Student: The target is a VRR-NUC domain protein, possibly just one domain of it. What is its site like?

Tutor: It has strands rich in aromatic side chains, bordered by loops and a helix. All structures and binding changes here are computed, not measured.

Student: The target sequence is: MIKPGYDLTGKPIPEKTIQDQIRSALSYTCYVFRANVGTFKQGNRFISTGLPKGFPDLFGFRKSDGKMFFIEVKNVKGRLSPEQIDFGKQMEKQKVLYGVARSVEDAFKIVGVRV

The starting minibinder, 94 residues long and our first baseline, is: MSIEEAIEDIFDYLLSKVDDPELKETLRNGYKNSDKANPAYMVLLAAEAVRQAKGLPPEKFNKIYDKYKDRVEENSASEEELKELEEELKEAFE

Structure prediction before any mutation:
């Protein structure tokens, strides 16, 4: 029996894999985008950091009504940074959908596809 | 003009750059149905969505976002700053 969040070999499913699964699962009902946020540790070779610090891994819009959503993706081991916690607090003040997803099922609950 | 009108002008411009009719309608509904508590923030997210949908390189856009993100996050952008943002986005989409 495989524990939730682990692959067939017993290793934690990588966060990027969960991101890709969520993007694929939501693609029929939403426009979903990867956010390119934060500062990368490559000296002066930066990947873009344009969006606010702590911004979630995914954002998008439901096709049915345009409702904006934000999904912070974590694998079974992942923890929120202080910046990610602060971002979530700011989202609670707005009429947007926000949550932390560790699975496709979590993402469906956040976006409200079946809720 | 007001801050709200400046934001709406930017959003209308962004919609004009969308080729996919379904994405355009989705974004339009999102703006219409929002409470607009932080509308400049919504504009930056719409700009990033449109950039990605058009497959444009991120470098010019990220410089714009870096310049404005704190003012937008604090909901402190002036009307003049929003007009400046609009012009920078127009240049980035060229």
């Amino acid at each position: 029996m495989i524990k939730p969040g682990y692959d067939l070999t017993g290793k934690p499913i990588p966060e990027k894999t969960i991101q890709d699964q969520i993007r694929s699962a939501l693609s029929y009902t939403c426009y979903v985008f990867r956010a390119n946020v934060g500062t990368f540790k490559q000296g002066n070779r930066f990947i873009s950091t344009g969006l606010p610090k702590g911004f979630p891994d995914l954002f998008g819009f439901r096709k049915s009504d345009g409702k904006m959503f934000f999904i912070e993706v974590k694998n079974v081991k992942g923890r929120l940074s202080p910046e990610q916690i602060d971002f979530g607090k700011q989202m609670e003040k707005q009429k947007v959908l926000y949550g932390v997803a560790r699975s496709v099922e979590d993402a469906f609950k956040i976006v409200g596809v079946r809720v | 003009m007001s801050i709200e009108e400046a934001i709406e002008d930017i959003f209308d411009y962004l919609l004009s750059k969308v080729d996919d009719p379904e994405l355009k309608e989705t974004l339009r509904n999102g703006y219409k149905n929002s409470d607009k508590a932080n509308p400049a923030y919504m504009v930056l997210l719409a700009a990033e969505a449109v950039r990605q949908a058009k497959g444009l390189p991120p470098e010019k856009f990220n410089k714009i976002y870096d310049k404005y993100k704190d003012r937008v996050e604090e909901n402190s952008a002036s009307e003049e700053e929003l007009k400046e943002l609009e012009e920078e986005l127009k240049e980035a989409f060229e």

Trial 1 changes binder Asp35 to Tyr and Glu48 to Gln. The originals touch target Lys95 and Phe59, respectively. Stronger or weaker?

Tutor: Much weaker, by prediction, with no reliable placement on the target. Both replacements remove negative charge, but their effects cannot be separated.

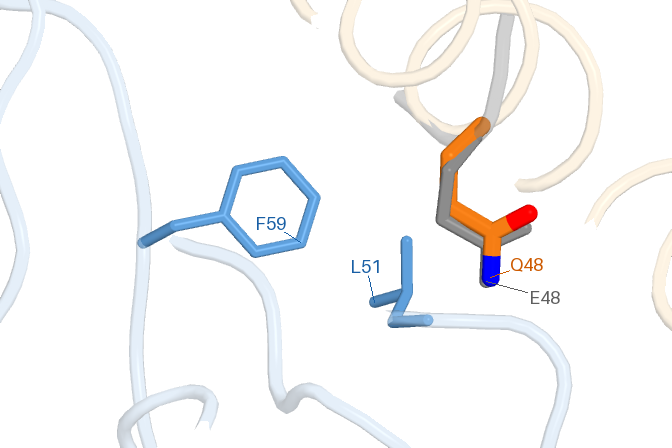
Binder Glu48 to Gln, overlaid on the baseline pose near target Leu51 and Phe59, with the old side chain gray, the new orange and target residues blue. The close-ups each come from a single predicted structure, whose polar contacts are dashed; the discussion ignores those that don't recur across predictions.

Student: Trial 2 changes Asn33 to Ser, Leu45 to Met and Glu94 to Gln. Asn33 hydrogen-bonds to target Asp65's backbone, Leu45 nestles among target Phe55, Phe59, Met68 and Phe70, and Glu94 has no steady partner. What happens?

Tutor: Predicted binding erodes sharply, and the pose is uncertain. Serine may be too short for the hydrogen bond, though no replacement is isolated.

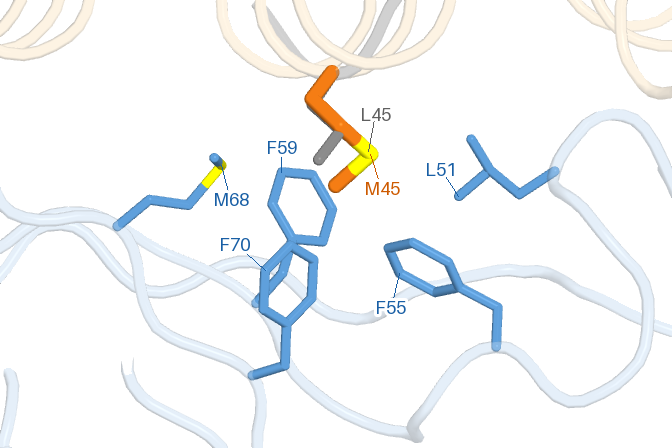
Binder Leu45 to Met, overlaid on the baseline pose among target Phe55, Phe59, Met68 and Phe70.

Student: Trial 3 changes Leu27 to Phe, Asp66 to Ser and Lys69 to Leu. Leu27 touches target Phe61, Asp66 meets target Gly50, and Lys69 grazes Gly50 and Leu51. How does it compare?

Tutor: It probably underperforms the baseline badly. Phe27 keeps its partner, Leu69 meets target Leu51 and Pro52, and Ser66 only skims Gly50. Binder Thr26 loses target Phe61, perhaps displaced by the larger ring next door.

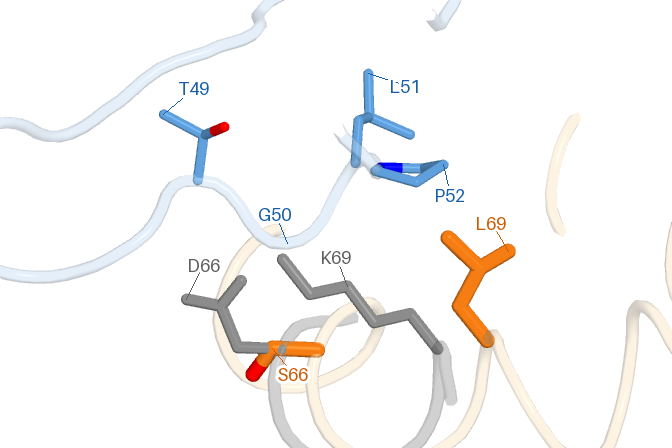
Binder Lys69 to Leu and Asp66 to Ser beside target Gly50, Leu51 and Pro52.

Student: Trial 4 changes Leu27, against target Phe61, to Ile, and Asn38, a loop residue without steady contact, to Gly. Is binding higher or lower?

Tutor: Far lower in the model. The pose shifts, and neither new residue holds a contact. Isoleucine's branching may fit poorly, or glycine may loosen the loop.

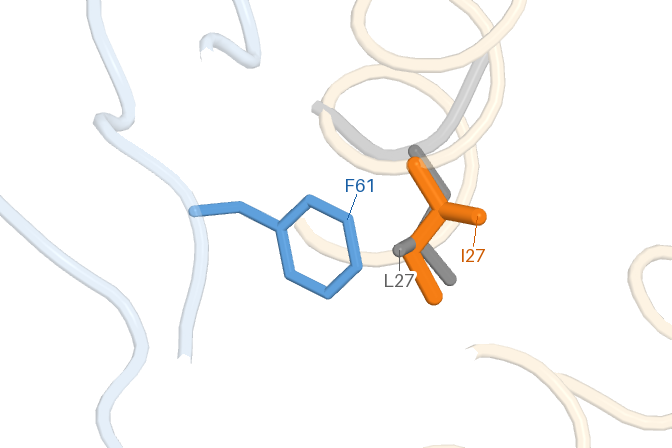
Binder Leu27 to Ile near target Phe61.

Student: Trial 5 changes Glu22 to Tyr, Ala37 to Thr and Tyr65 to Thr. Glu22 touches target Tyr31 and Lys63, Ala37 brushes target Gln94, and Tyr65 meets target Gly50. What is expected?

Tutor: Greatly diminished binding is expected, with no dependable pose. Losing the ring at binder position 65 is one possible cause.

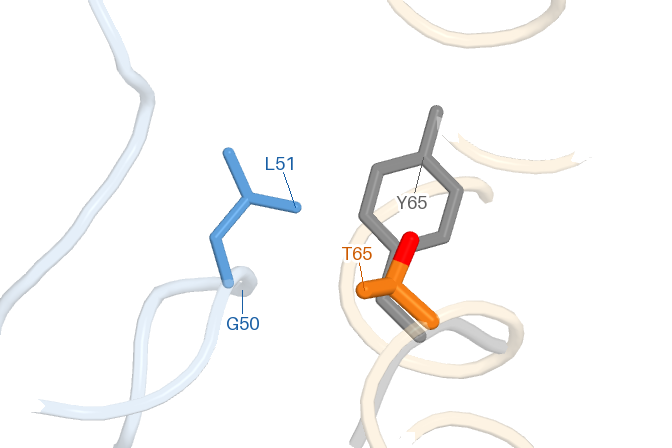
Binder Tyr65 to Thr near target Gly50 and Leu51.

Student: Trial 6 changes Leu23 to Glu and Gln52 to Ser. Leu23 rests on target Tyr31, with a backbone hydrogen bond too; Gln52 covers target Phe33 and hydrogen-bonds to Arg34's backbone. Stronger or weaker?

Tutor: Predicted to be much weaker, without a settled pose. Glutamate brings charge to an aromatic patch, and serine probably falls short of glutamine's partners.

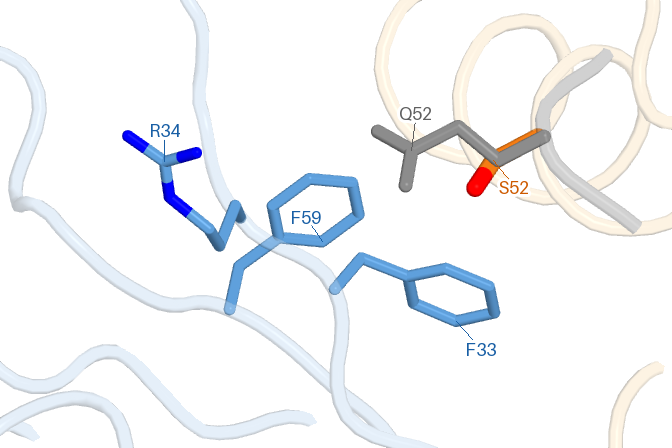
Binder Gln52 to Ser, overlaid on the baseline pose near target Phe33 and Arg34.

Student: Trial 7 changes Leu45 to Ile and Glu48 to Asp. Both originals touch target Phe59, and Leu45 also meets Phe55, Met68 and Phe70. What does that do?

Tutor: It severely erodes modelled binding, leaving the placement unresolved. Both replacements are less at home in a helix and may reach this hydrophobic surface poorly.

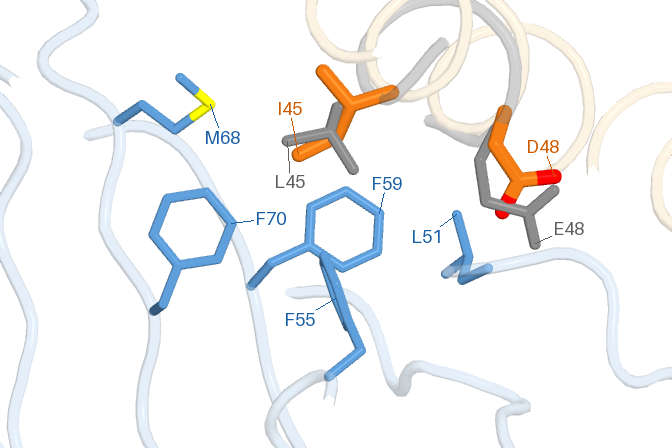
Binder Leu45 to Ile and Glu48 to Asp, overlaid on the baseline pose near target Phe55, Phe59, Met68 and Phe70.

Student: Trial 8 changes Leu23 to Phe, Ala37 to Ser and Met42 to Phe. Leu23 lies against target Tyr31, Ala37 grazes target Gln94, and Met42 touches target Met68. How does it compare?

Tutor: It is predicted to outperform the baseline, so all three replacements carry forward. Phe23 keeps Tyr31 and adds target Phe33, while Phe42 keeps Met68 and adds target Phe61. Ser37 has no steady contact, and binder Glu22 leaves Tyr31. The rings plausibly cover the aromatic strands better, though neither is tested alone.

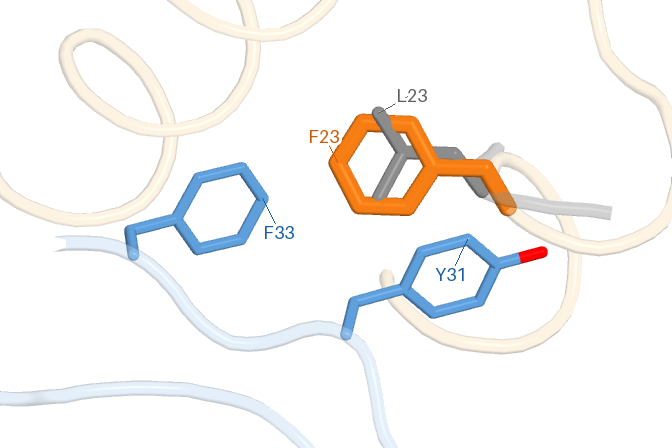
Binder Leu23 to Phe beside target Tyr31 and Phe33.

Student: Trial 9 changes Glu22 to Met, Asn33 to Lys and Glu48 to Val. These now contact target Lys63, Asp65's backbone and Phe59, respectively. Higher or lower?

Tutor: Computed binding is far lower. Met22 only brushes its neighbors, Lys33 trades the backbone hydrogen bond for a salt bridge with Asp65, and Val48 adds target Leu51. The contacts don't explain so large a drop, though removing two acids and adding a base may disfavor this lysine-rich target.

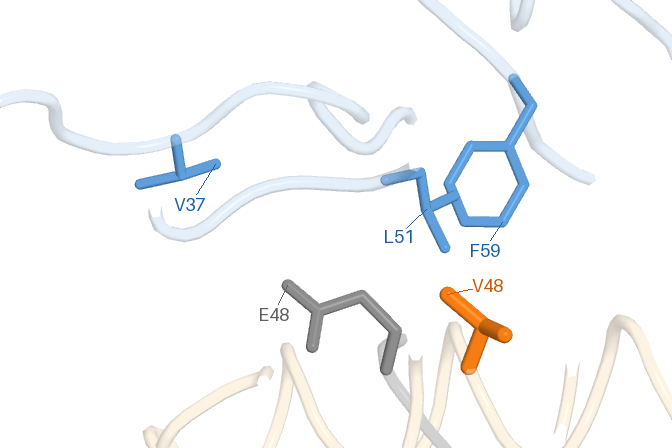
Binder Glu48 to Val near target Leu51 and Phe59.

Student: Trial 10 changes Tyr65, against target Gly50, to Phe, and Glu73, against target Pro52, to Gln. What effect is expected?

Tutor: Essentially none is expected, and the baseline stays. Phe65 keeps Gly50, while Gln73 skims target Pro52 and Gln90. The tyrosine hydroxyl seems dispensable here.

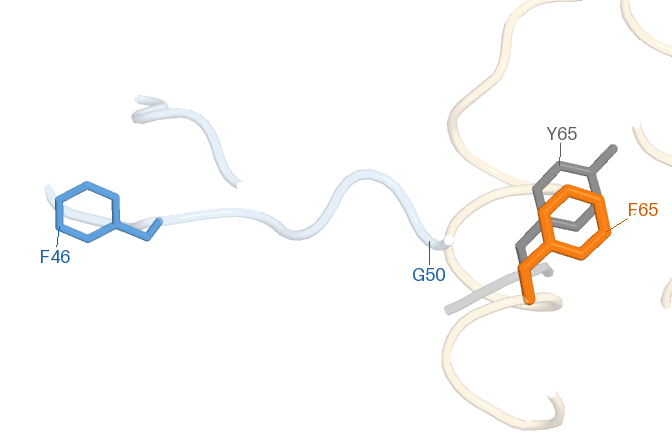
Binder Tyr65 to Phe near target Phe46 and Gly50.

Student: Trial 11 changes Phe23, spanning target Tyr31 and Phe33, to Ser, and Glu73, touching target Pro52, to Lys. Stronger or weaker?

Tutor: A much weaker binder is predicted, with no trustworthy pose. Serine likely leaves those rings uncovered, and the charge reversal may contribute.

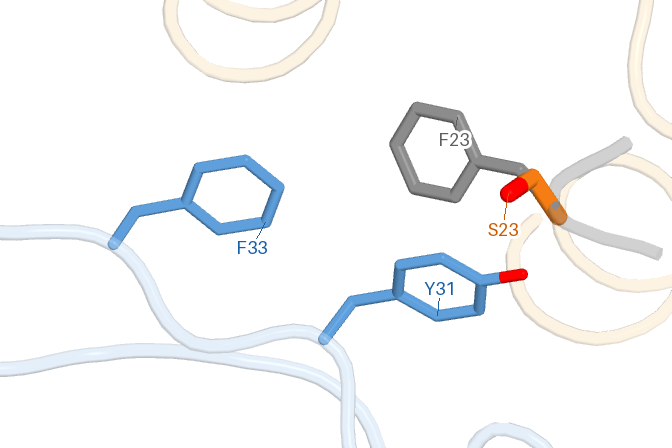
Binder Phe23 to Ser, overlaid on the baseline pose beside target Tyr31 and Phe33.

Student: Trial 12 changes Leu45 to Met and Glu73 to Ile. Leu45 sits among target Phe55, Phe59, Met68 and Phe70, and Glu73 touches target Pro52. What happens?

Tutor: It boosts predicted binding, and both replacements join the baseline. Met45 keeps the same partners, and Ile73's backbone hydrogen-bonds to target Gln94. Binder Asn38 also bonds to Gln94, and binder Gly30 forms a backbone-to-backbone hydrogen bond with target Asp65, although binder Asp20, Glu22 and Tyr65 lose contacts. Flexible methionine may let the binder settle differently, but the credit is shared. Evidently Met45 need not be harmful, despite trial 2.

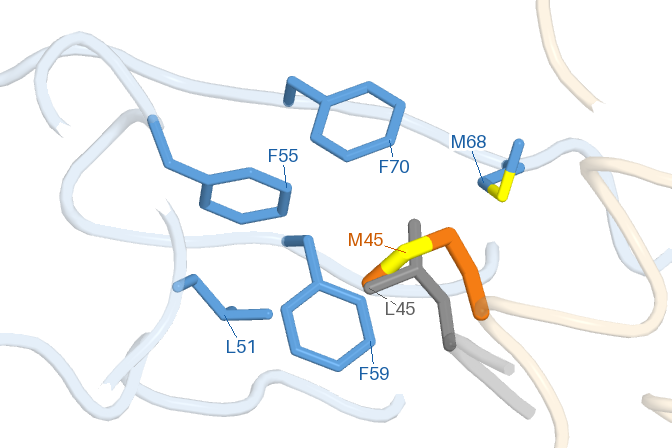
Binder Leu45 to Met among target Phe55, Phe59, Met68 and Phe70.

Student: Trial 13 changes Thr26 to Ile, Phe42 to Leu and Pro58 to Phe. Thr26 touches target Tyr31, Phe42 meets target Phe61 and Met68, and Pro58 meets target Asn36. How does it compare?

Tutor: It probably falls far short of the baseline. Ile26 adds target Lys63 and Phe58 adds target Phe40, but Leu42 only grazes Met68. Binder Phe23 and Gly30 lose their backbone hydrogen bonds. Gains at the edges apparently cannot repay a looser center.

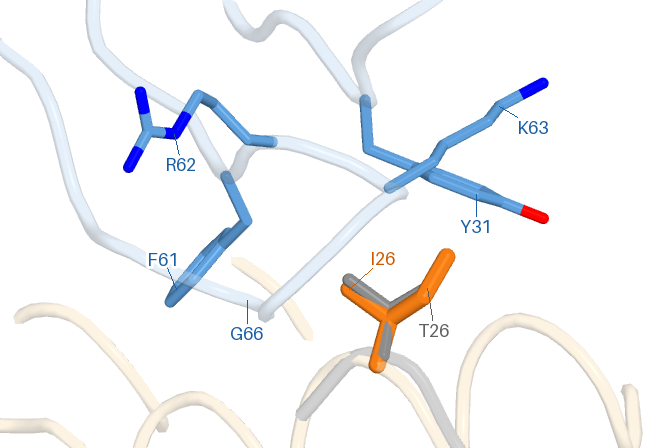
Binder Thr26 to Ile near target Tyr31, Phe61 and Lys63.

Student: Trial 14 changes Gln52 to Asn, Pro58 to Leu and binder Phe61 to Leu. Gln52 contacts target Phe33 and Arg34, Pro58 touches target Asn36, and Phe61 brushes target Leu51. Higher or lower?

Tutor: Much lower, by prediction. The pose shifts: Asn52 keeps Phe33 without the Arg34 hydrogen bond, Leu58 meets target Thr49, and Leu61 has no steady partner. Binder Gly30 and Ile73 also lose their bonds. Asparagine's shorter reach may contribute.

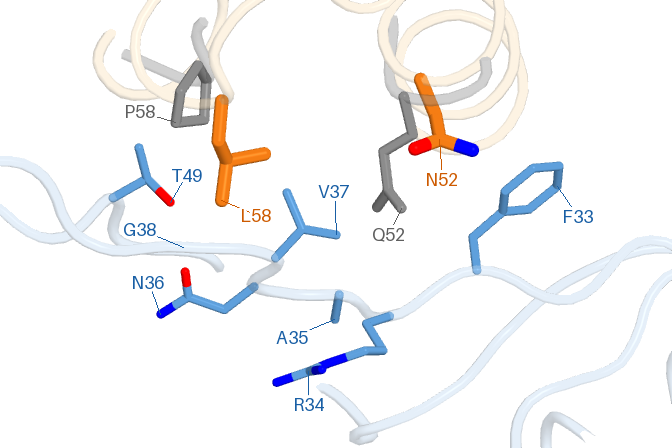
Binder Gln52 to Asn and Pro58 to Leu near target Phe33, Arg34, Asn36 and Thr49.

Student: Trial 15 changes Thr26 to Asn, Ser37 to Phe and Phe42 to Arg. Thr26 touches target Tyr31, Ser37 skims target Gln94, Lys95 and Val96, and Phe42 meets target Phe61 and Met68. What is expected?

Tutor: Binding is expected to diminish greatly, and no clear pose emerges. Burying arginine's charge against hydrophobic residues is a likely cause, though unproven.

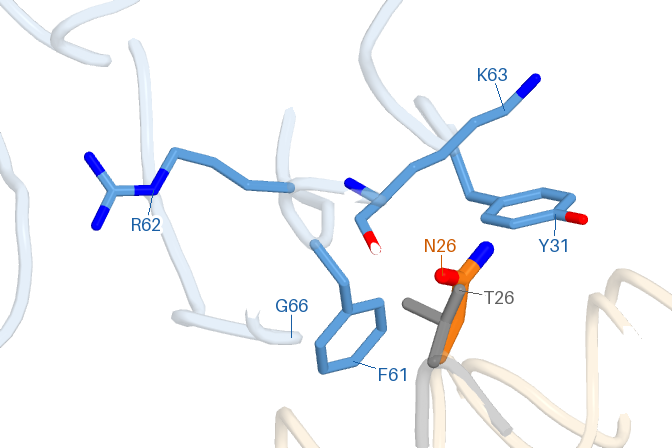
Binder Thr26 to Asn, overlaid on the baseline pose near target Tyr31, Phe61 and Lys63.

Student: Trial 16 changes Glu22 to Met, Tyr41 to Ile and Gln52 to Trp. Glu22 grazes target Tyr31 and Lys63, Tyr41 covers target Met68, Phe70 and Met91, and Gln52 contacts target Phe33 and Arg34. Stronger or weaker?

Tutor: Far weaker in the model. Met22 skims Tyr31 and Trp52 preserves glutamine's contacts, but Ile41 meets only target Gln94. Binder Gly30 and Asn38 lose their hydrogen bonds. Uncovering the hydrophobic patch beneath Tyr41 may be the main cost.

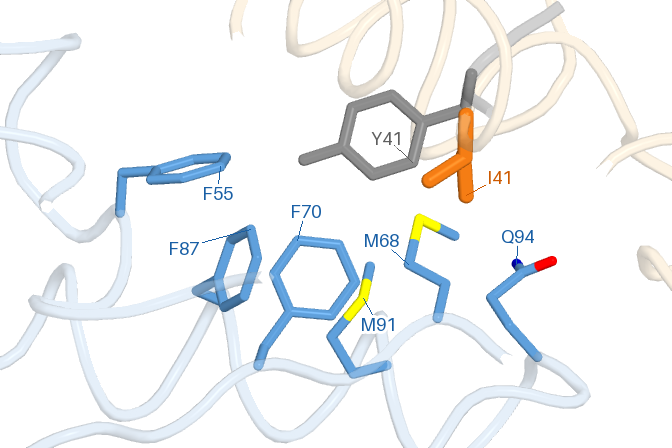
Binder Tyr41 to Ile near target Met68, Phe70, Met91 and Gln94.

Student: Which design is best overall?

Tutor: The one from trial 12, carrying Phe23, Ser37, Phe42, Met45 and Ile73. It is predicted to bind far better than the start, with a confidently modelled interface.

Its sequence is: MSIEEAIEDIFDYLLSKVDDPEFKETLRNGYKNSDKSNPAYFVLMAAEAVRQAKGLPPEKFNKIYDKYKDRVIENSASEEELKELEEELKEAFE

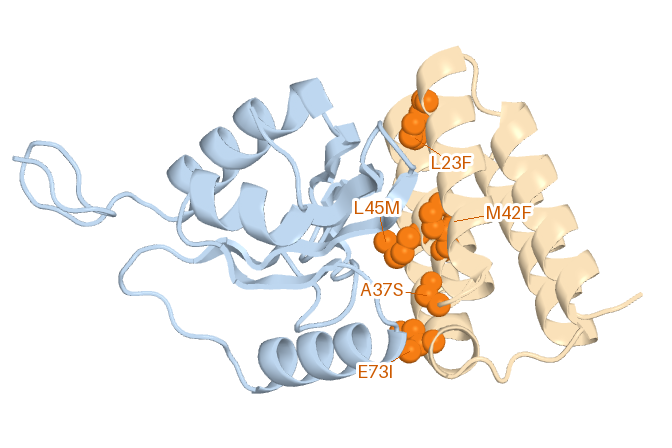
The final complex, with the target pale blue, the binder pale orange and side chains differing from the start as orange spheres.

Student: What does this target want from a binder?

Tutor: The predictions favor broad hydrophobic cover of its strands, bearing in mind that replacements always came in groups. That means binder Phe23 on target Tyr31 and Phe33, Leu27 on target Phe61, Tyr41 on target Met68, Phe70 and Met91, Phe42 on target Phe61 and Met68, and Met45 among target Phe55, Phe59, Met68 and Phe70.

Around that core, they favor hydrogen bonds from binder Gln52 to target Arg34's backbone, Gly30 and Asn33 to target Asp65's backbone, and Asn38 and Ile73's backbone to target Gln94. They also favor keeping binder Glu48 and a ring at position 65. They disfavor small or charged residues at binder positions 23 and 42, isoleucine at 27, 41 or 45, and shorter side chains at 52.